# Editing a nanobody against a PqqD family protein

The target is a PqqD family protein from unclassified Acidobacteriota.

Target sequence: MSAPAPVFWQKNPALAWREIDGETIIISPNDSVMHELNDTGSFLWKNIDGRKSAAELAELLVENYEVTPDIALSDTQALLEEMASRKLLVTVPATLGVSP

Starting nanobody, numbered sequentially rather than by an antibody scheme: QVQLVESGGGLVQAGGSLRLSCAASGLIFRIYAMAWFRRAPGKEREFVAAIEGYGGGTYYADSVKGRFTISRDHAKNTVSLQMNSLRPEDTAVYYCAAREFFSYFKEFEEKLYDYWGQGTRVTVSA

Predicted complex (target, then binder):
Amino acid sequence: MSAPAPVFWQKNPALAWREIDGETIIISPNDSVMHELNDTGSFLWKNIDGRKSAAELAELLVENYEVTPDIALSDTQALLEEMASRKLLVTVPATLGVSP
Amino acid sequence: QVQLVESGGGLVQAGGSLRLSCAASGLIFRIYAMAWFRRAPGKEREFVAAIEGYGGGTYYADSVKGRFTISRDHAKNTVSLQMNSLRPEDTAVYYCAAREFFSYFKEFEEKLYDYWGQGTRVTVSA
């Protein structure tokens, strides 16, 4: 079986969000509800730029926090799926989001 | 399972300080956050403070910001709440709670916490 093409993640361009003192506040486009990200959520949010896969984002957690690679990957995949389900993120095709 | 045991409650005069402790035991390796909640007489249990499992990030209810400090001692598997400048409205039973699931949002609702201690009473007299 062949692996599927990698998926990169980007913030939904329609979002209103702001960083205050290292913390991220997101206003949901559908209901105008304010969401406060915690410390690790804000860290990952800052690094979601359309050029990173789930695995690459998980590597950033391992580099910056005391967490094992397996846990970091599982947690990052769960984050990306949850944020996508809330319309906070979209995916980009690998050919468009690949960084040199 | 995880067991949580609070200690350190008592009677203190307004303006005073008190330190609560919560000892965690059992299968604690997957706990992503520990928190303190409180229940004042006749009220629903409300969020006080939380500390996240990795990174050690903390956050507080607005009513306690600047007065309360949550901290964690990983070697002893304990979480502490240092309560300064206490007010009579801080009178409550204080509960330690733990959350297994990972979250990237600040989580203030008690339904999101999986394990609970039995509580320790704090009374602040005028």
């Amino acid at each position: 079986m062949s692996a599927p093409a990698p998926v990169f993640w980007q913030k939904n361009p329609a979002l209103a969000w702001r960083e205050i003192d290292g913390e991220t506040i997101i206003i949901s486009p559908n209901d105008s509800v304010m969401h406060e990200l915690n410390d690790t959520g804000s860290f990952l949010w800052k690094n979601i730029d359309g050029r990173k896969s789930a695995a690459e984002l998980a590597e950033l957690l391992v580099e910056n926090y005391e967490v094992t690679p397996d846990i970091a990957l599982s947690d990052t995949q769960a984050l990306l799926e949850e944020m996508a389900s809330r319309k906070l993120l979209v995916t980009v095709p690998a050919t468009l989001g690949v960084s040199p | 399972q995880v067991q949580l045991v609070e200690s350190g409650g008592g009677l203190v005069q307004a303006g005073g300080s008190l330190r609560l402790s919560c000892a965690a035991s059992g299968l604690i390796f997957r706990i992503y956050a520990m928190a303190w909640f409180r229940r004042a007489p006749g009220k629903e249990r409300e969020f006080v403070a939380a500390i996240e499992g990795y990174g050690g990030g903390t956050y507080y209810a607005d009513s306690v910001k600047g007065r309360f400090t949550i901290s964690r001692d990983h070697a002893k598997n304990t979480v502490s709440l240092q309560m300064n400048s206490l007010r009579p409205e801080d009178t409550a039973v204080y509960y330690c709670a733990a959350r297994e699931f990972f979250s990237y949002f600040k989580e203030f609702e008690e339904k999101l916490y999986d394990y609970w201690g039995q509580g320790t009473r704090v009374t602040v007299s005028a």

Nothing here is measured: all structures and outcomes are computed predictions.

1. Is the binder edit Tyr32 to Arg tolerated without loss of affinity? Prediction: yes, with affinity about unchanged. In CDR1, Tyr32 lies against target Asp75 and hydrogen-bonds to it. Arginine makes a salt bridge there instead, apparently an even trade. The starting design remains the template, the best design so far, from which the next mutant is made.

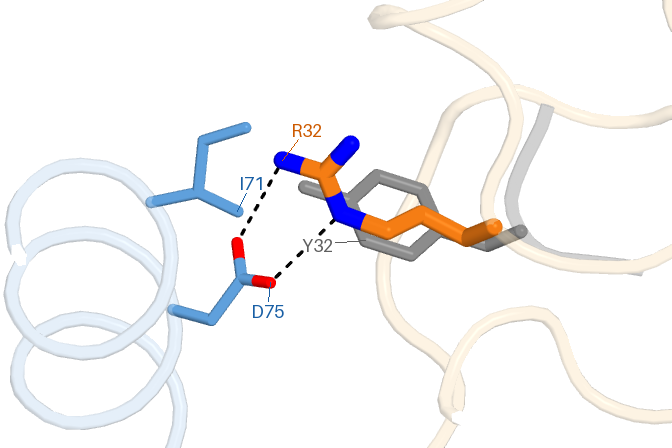
Tyr32 to Arg, with the old side chain gray, the new one orange, and target Ile71 and Asp75 blue. These views use one predicted model apiece and draw its polar contacts as dashes; some don't hold up in repeat predictions, and the text doesn't count them.

2. Do Glu52 to Thr and Phe105 to Asn cost any binding? Prediction: yes, a great deal. Glu52 in CDR2 hydrogen-bonds to target Asn38, while Phe105 in CDR3 rests on target His35, Leu37 and Met83. The mutant cannot be placed reliably on the target. Asparagine seems a poor match for that largely nonpolar patch, but either edit could be responsible.

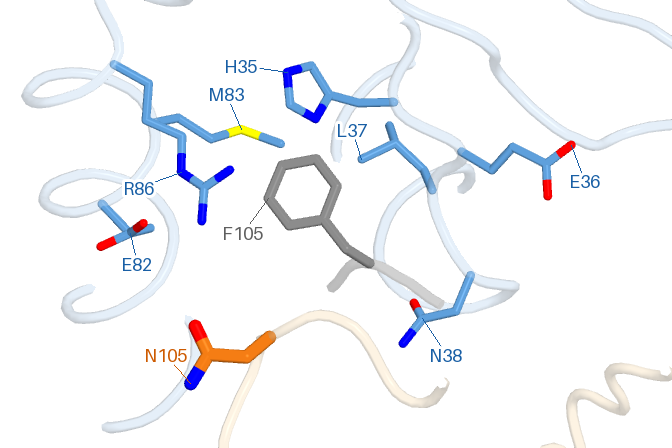
Phe105 to Asn, overlaid on the template's pose near target His35, Leu37 and Met83.

3. Tyr54 to Arg with Phe102 to Gly: keep, cut, or indifferent? Prediction: cut; binding is far worse. Tyr54 in CDR2 sits against target Leu61, Tyr65 and Val67 and hydrogen-bonds to target Asp75, which Phe102 in CDR3 also touches. With both rings gone, no dependable binding pose emerges, and the two effects cannot be separated.

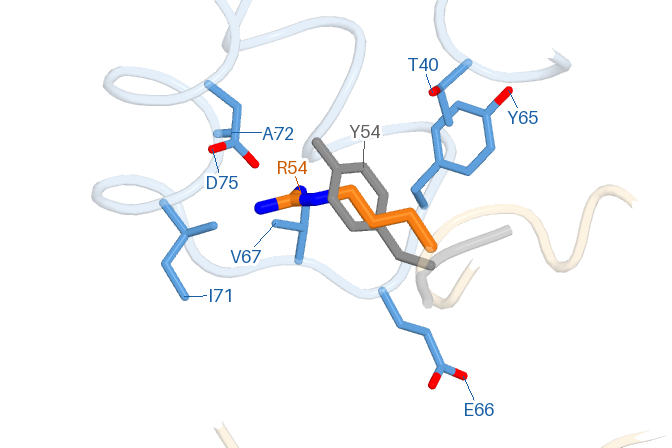
Tyr54 to Arg, overlaid on the template's pose near target Tyr65, Val67 and Asp75.

4. Claim: the Tyr54 to Phe mutant and the template bind about equally. True or false? Prediction: false; the mutant binds far worse. Only a hydroxyl is removed, yet the binder's placement becomes uncertain. This suggests that the hydrogen bond to target Asp75 matters, and that a ring alone is not enough.

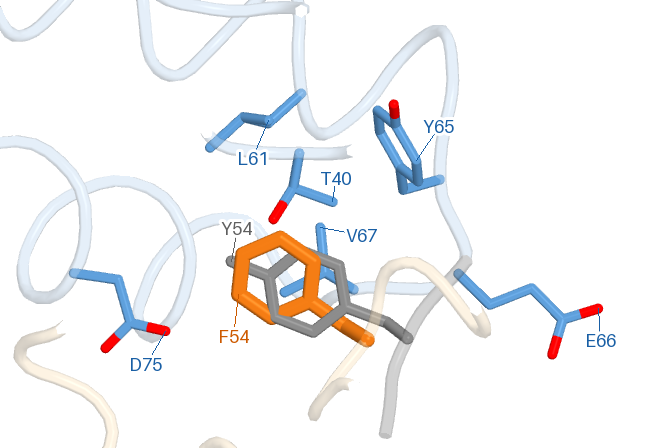
Tyr54 to Phe, with target Leu61, Tyr65, Val67 and Asp75.

5. Are Tyr32 to Phe and Tyr54 to Lys tolerated together? Prediction: no, much affinity is lost. Both binder tyrosines offer a hydroxyl to target Asp75 in the template. The mutant has neither, and also lacks the ring at position 54. It yields no trustworthy pose from which to judge the new side chains.

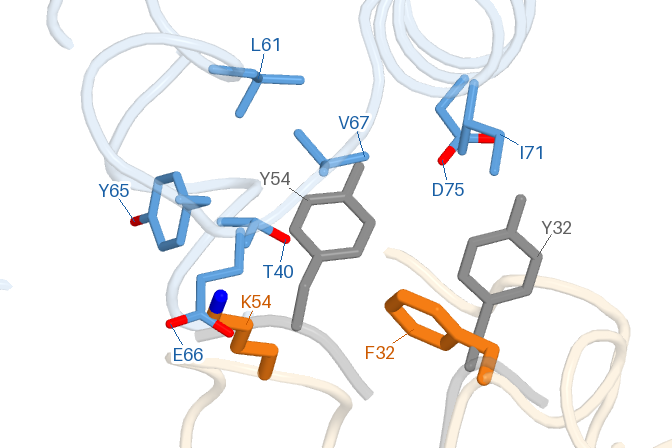
Tyr54 to Lys and Tyr32 to Phe, overlaid on the template's pose near target Tyr65 and Asp75.

6. Do Tyr54 to Val and Tyr104 to Glu cost any binding? Prediction: yes, binding falls sharply. Tyr104 in CDR3 nestles against target Thr40, Gly41, Leu44 and Leu79, where a carboxylate would probably be costly to bury. Valine lacks the reach and hydroxyl of binder Tyr54. Either change could explain why no clear pose is found.

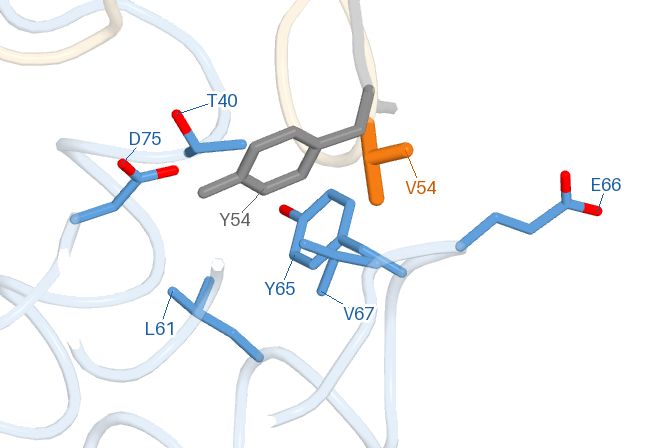
Tyr54 to Val, overlaid on the template's pose near target Leu61, Tyr65 and Val67.

7. Tyr54 to Lys alone: keep, cut, or indifferent? Prediction: cut; binding worsens greatly. Lysine could in principle pair with target Asp75, but the mutant has no reliable pose. Taken with the phenylalanine result, this suggests that the site needs both a ring for its nonpolar residues and a hydroxyl for the aspartate.

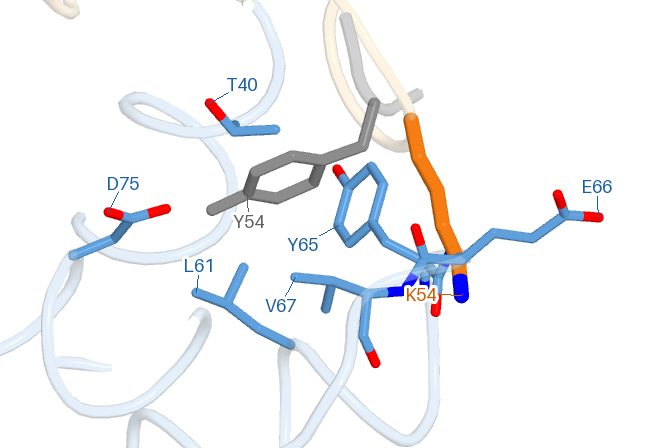
Tyr54 to Lys, overlaid on the template's pose near target Tyr65, Val67 and Asp75.

8. Claim: a mutant with Gly55 to Asn and Tyr104 to Arg binds about as well as the template. True or false? Prediction: false; it binds far worse. Gly55 in CDR2 only grazes target Tyr65, whereas binder Tyr104 covers a leucine-lined patch. A charge there is a plausible cause, but the pose is uncertain and the glycine edit may contribute.

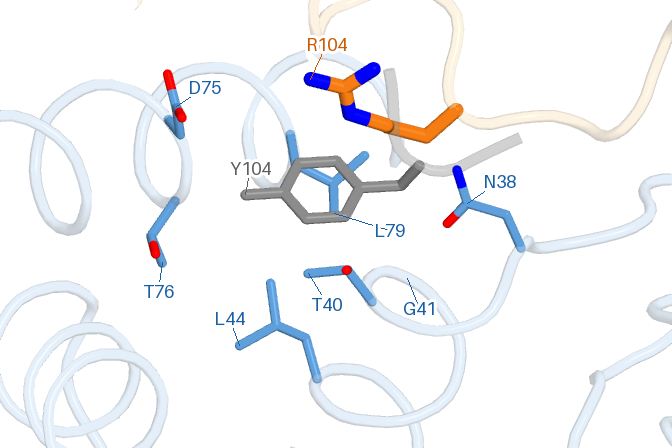
Tyr104 to Arg, with target Thr40, Gly41, Leu44 and Leu79.

9. Are Phe102 to Pro and Tyr104 to Phe tolerated together? Prediction: yes, and affinity improves greatly. Binder Pro102 still touches target Asp75. Binder Phe104 keeps the main-chain hydrogen bond with target Asn38 and lies against target Thr40, Gly41, Asp75 and Leu79. Elsewhere, binder Arg30 gains a salt bridge to target Asp75 as binder Tyr32 lets go of it. Proline may stiffen CDR3, and phenylalanine may avoid burying a hydroxyl, but neither can be credited alone. This mutant becomes the template.

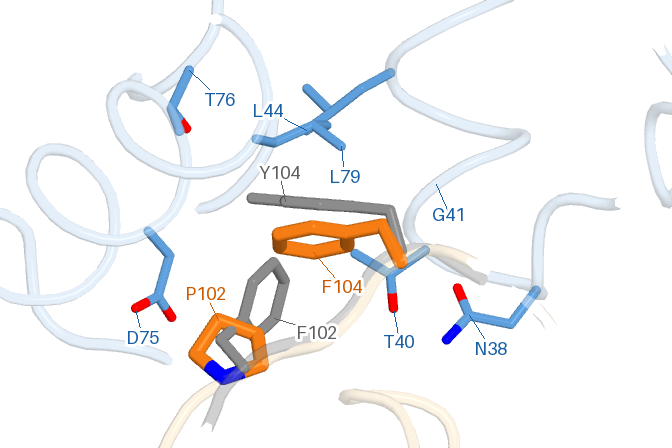
Tyr104 to Phe and Phe102 to Pro, with target Asn38, Thr40, Asp75 and Leu79.

10. Does Lys106 to His cost any binding? Prediction: yes, the loss is large. Lys106 in CDR3 forms a salt bridge with target Glu23 and a main-chain hydrogen bond with target Glu36. Histidine keeps the hydrogen bond but not the bridge, and binder Glu107 also loses its bridge to target Arg86. A shorter, mostly neutral side chain seems ill suited to this acidic spot.

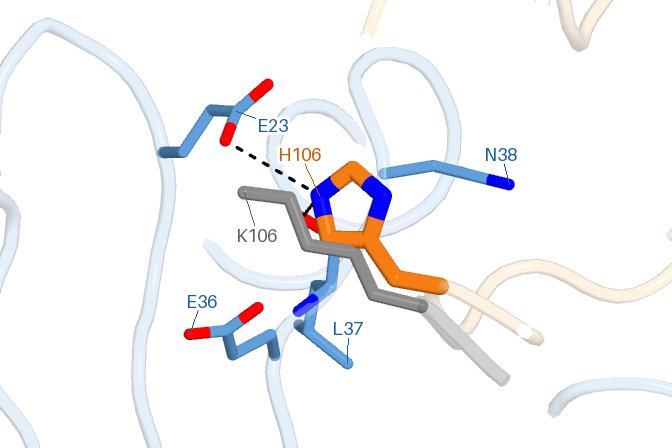
Lys106 to His, with target Glu23, Glu36 and Leu37.

11. Phe104 to Asp: keep, cut, or indifferent? Prediction: cut; binding is much weaker. No credible pose remains. The likely reason is that aspartate gives up the ring's contact with target Gly41 and Leu79 while bringing a negative charge close to target Asp75.

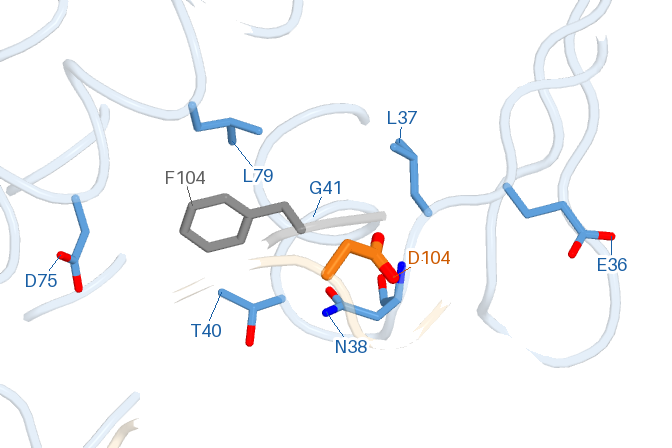
Phe104 to Asp, overlaid on the template's pose near target Gly41, Asp75 and Leu79.

12. Claim: a mutant with Tyr32 to Arg and Glu52 to Arg binds about as well as the template. True or false? Prediction: false; it binds far worse. Both original residues only brush target Asn38 in this template. Binder Arg32 gains a salt bridge to target Asp75, and binder Arg52 hydrogen-bonds to target Thr40. However, binder Arg30 loses its bridge and binder Tyr54 comes away from target Leu61 and Tyr65, which may outweigh the gains.

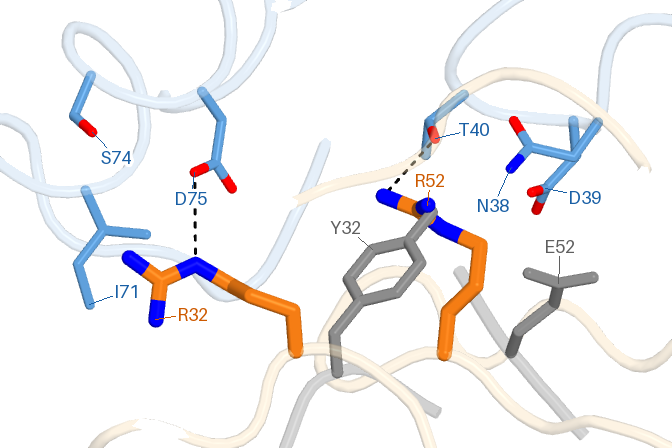
Glu52 to Arg and Tyr32 to Arg, with target Asn38, Thr40 and Asp75.

13. Is Gly55 to Arg tolerated without loss of affinity? Prediction: yes, affinity stays about the same. Glycine hardly reaches target Asp39 and Tyr65, while arginine forms a salt bridge with the first and leans on the second. The added contacts bring no clear benefit, so the edit is not carried forward.

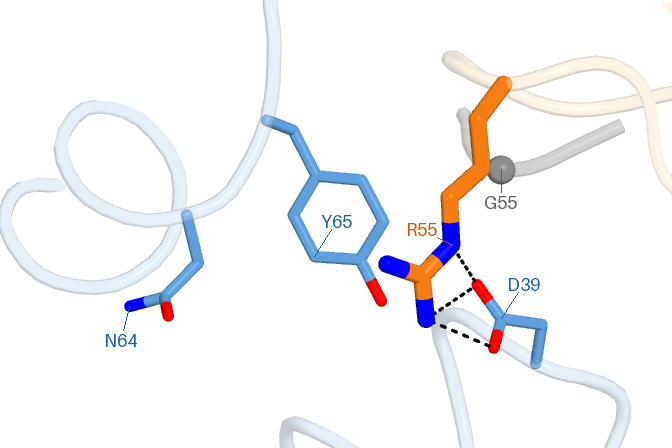
Gly55 to Arg, with target Asp39 and Tyr65.

14. Does Lys106 to Ser cost any binding? Prediction: yes, a great deal. Like histidine, serine retains the main-chain bond to target Glu36 but loses the salt bridge to target Glu23. Binder Phe104 also slips off target Thr40 and Asp75. Both replacements point to a need for lysine's reach and positive charge.

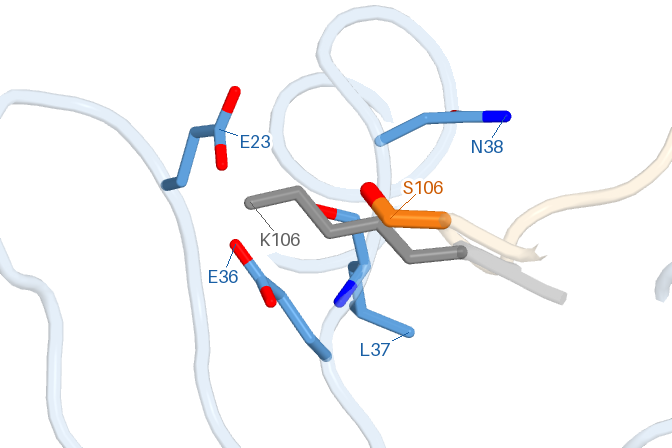
Lys106 to Ser, with target Glu23, Glu36 and Leu37.

15. Tyr32 to His: keep, cut, or indifferent? Prediction: indifferent; binding is about level. Tyrosine makes only glancing contact with target Asn38, and histidine does the same with target Asp75. Neither seems to contribute much, and the template stays as it is.

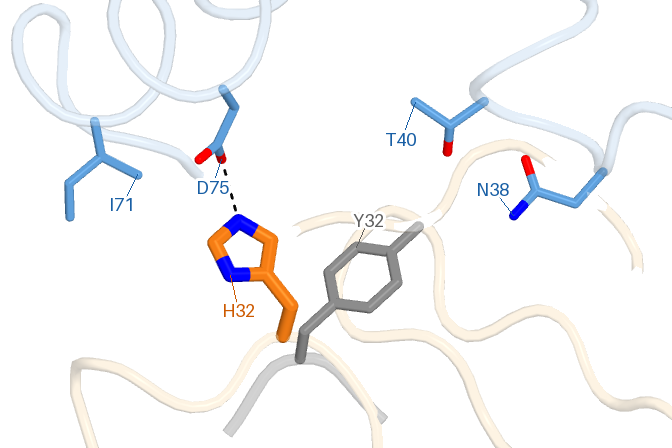
Tyr32 to His, with target Asn38 and Asp75.

16. Claim: a mutant with Gly55 to Tyr and Phe104 to Gln binds about as well as the template. True or false? Prediction: false; it binds far worse. The new binder Tyr55 takes over target Thr40, Leu61 and Tyr65 from binder Tyr54. Binder Gln104 keeps the main-chain bond to target Asn38 but shifts from target Thr40 and Gly41 toward Leu37 and Met83. The displaced tyrosine, the missing phenyl ring, or both could be responsible.

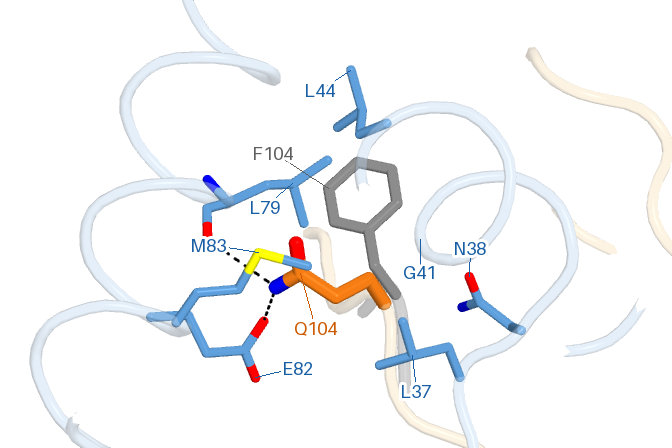
Phe104 to Gln, with target Leu37, Asn38, Leu79 and Met83.

17. Are Phe104 to Pro and Phe105 to His tolerated together? Prediction: no, affinity drops steeply. The binder has no convincing pose. Proline lacks both an aromatic ring and a backbone NH, so it may upset the pairing with target Asn38. Histidine puts a more polar ring where binder Phe105 meets target Leu37 and Leu88. Their separate effects are unknown.

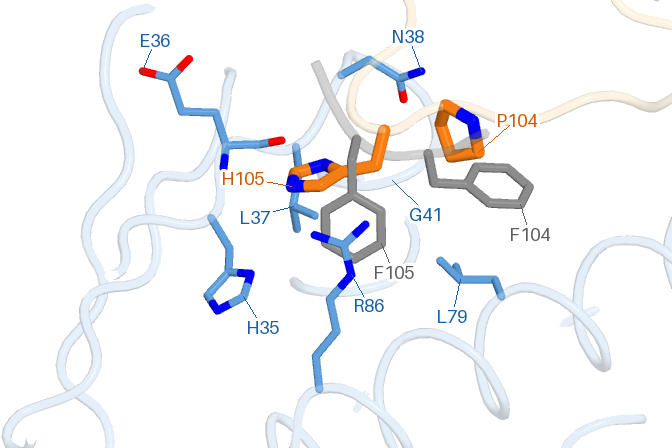
Phe104 to Pro and Phe105 to His, overlaid on the template's pose near target Leu37, Asn38 and Leu79.

18. Does Glu52 to Asp cost any binding? Prediction: no, binding holds about steady. Glutamate skims target Asn38, and the shorter aspartate skims target Asn38 and Asp39. With so little contact, the length of this acid appears unimportant. The template keeps Glu52.

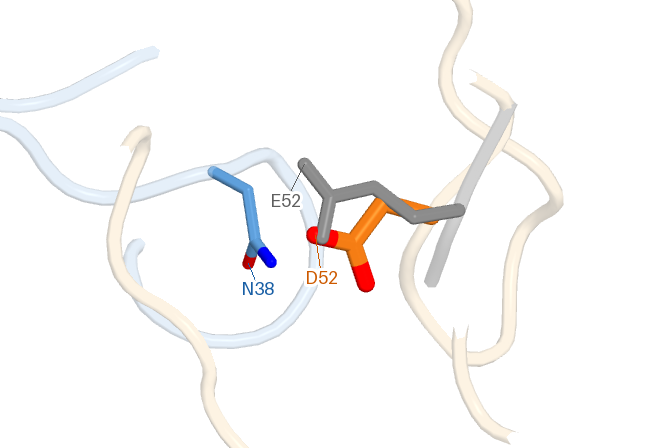
Glu52 to Asp, with target Asn38.

19. Tyr32 to Arg alone, on the present template: keep, cut, or indifferent? Prediction: keep; binding improves. Where tyrosine scarcely meets the target, arginine lies against target Asp75 and takes over the salt bridge from binder Arg30. Binder Tyr59 also gains contact with target Asn38, and binder Lys106 fits more closely against target Glu23. The same edit is neutral in mutant 1, so its value seems to depend on the CDR3 edits. Mutant 12 differs from this one only by Glu52 to Arg, which points to that edit as the cause of its loss. This mutant becomes the template.

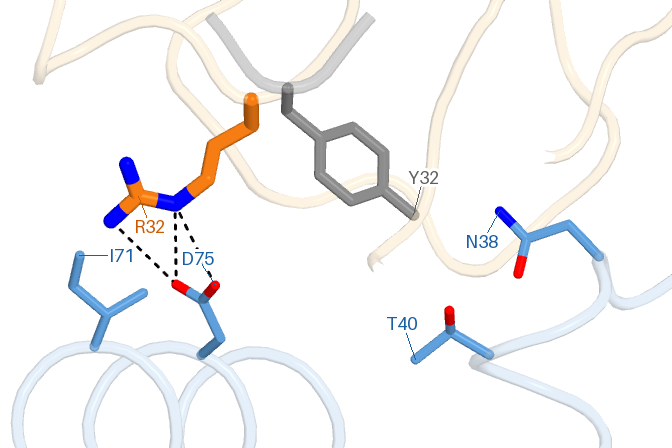
Tyr32 to Arg, with target Asn38, Ile71 and Asp75.

The best design combines Tyr32 to Arg, Phe102 to Pro and Tyr104 to Phe. It is predicted to bind far better than the starting nanobody, with moderate confidence in its modelled interface.

Final sequence: QVQLVESGGGLVQAGGSLRLSCAASGLIFRIRAMAWFRRAPGKEREFVAAIEGYGGGTYYADSVKGRFTISRDHAKNTVSLQMNSLRPEDTAVYYCAAREFPSFFKEFEEKLYDYWGQGTRVTVSA

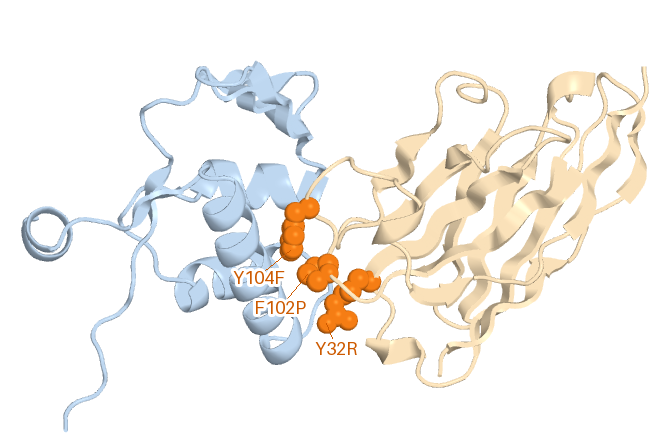
The final complex, with the target pale blue, the binder pale orange, and side chains that differ from the start as orange spheres.

The predictions favor a binder anchored by position 54 and positions 104 to 106. At 54 they favor tyrosine, with its ring on target Leu61, Tyr65 and Val67 and its hydroxyl on target Asp75. At 104 they favor an aromatic ring over target Gly41, Leu44 and Leu79, with the backbone paired to target Asn38; phenylalanine together with binder Pro102 does best. At 106 they favor lysine, which reaches target Glu23. Binder Phe105 covers target His35, Leu37 and Leu88 and looks worth retaining, though it is never edited alone. With this CDR3 in place, arginine at 32 improves predicted binding, probably by pairing with target Asp75.

Aspartate at binder position 52 and arginine at 55 make little computed difference. The predictions argue against replacing binder Tyr54, even with phenylalanine, and possibly against crowding it with a second tyrosine at 55. They also disfavor arginine at 52 alongside Arg32, charged or strongly polar side chains at 104, and shorter, neutral ones at 106.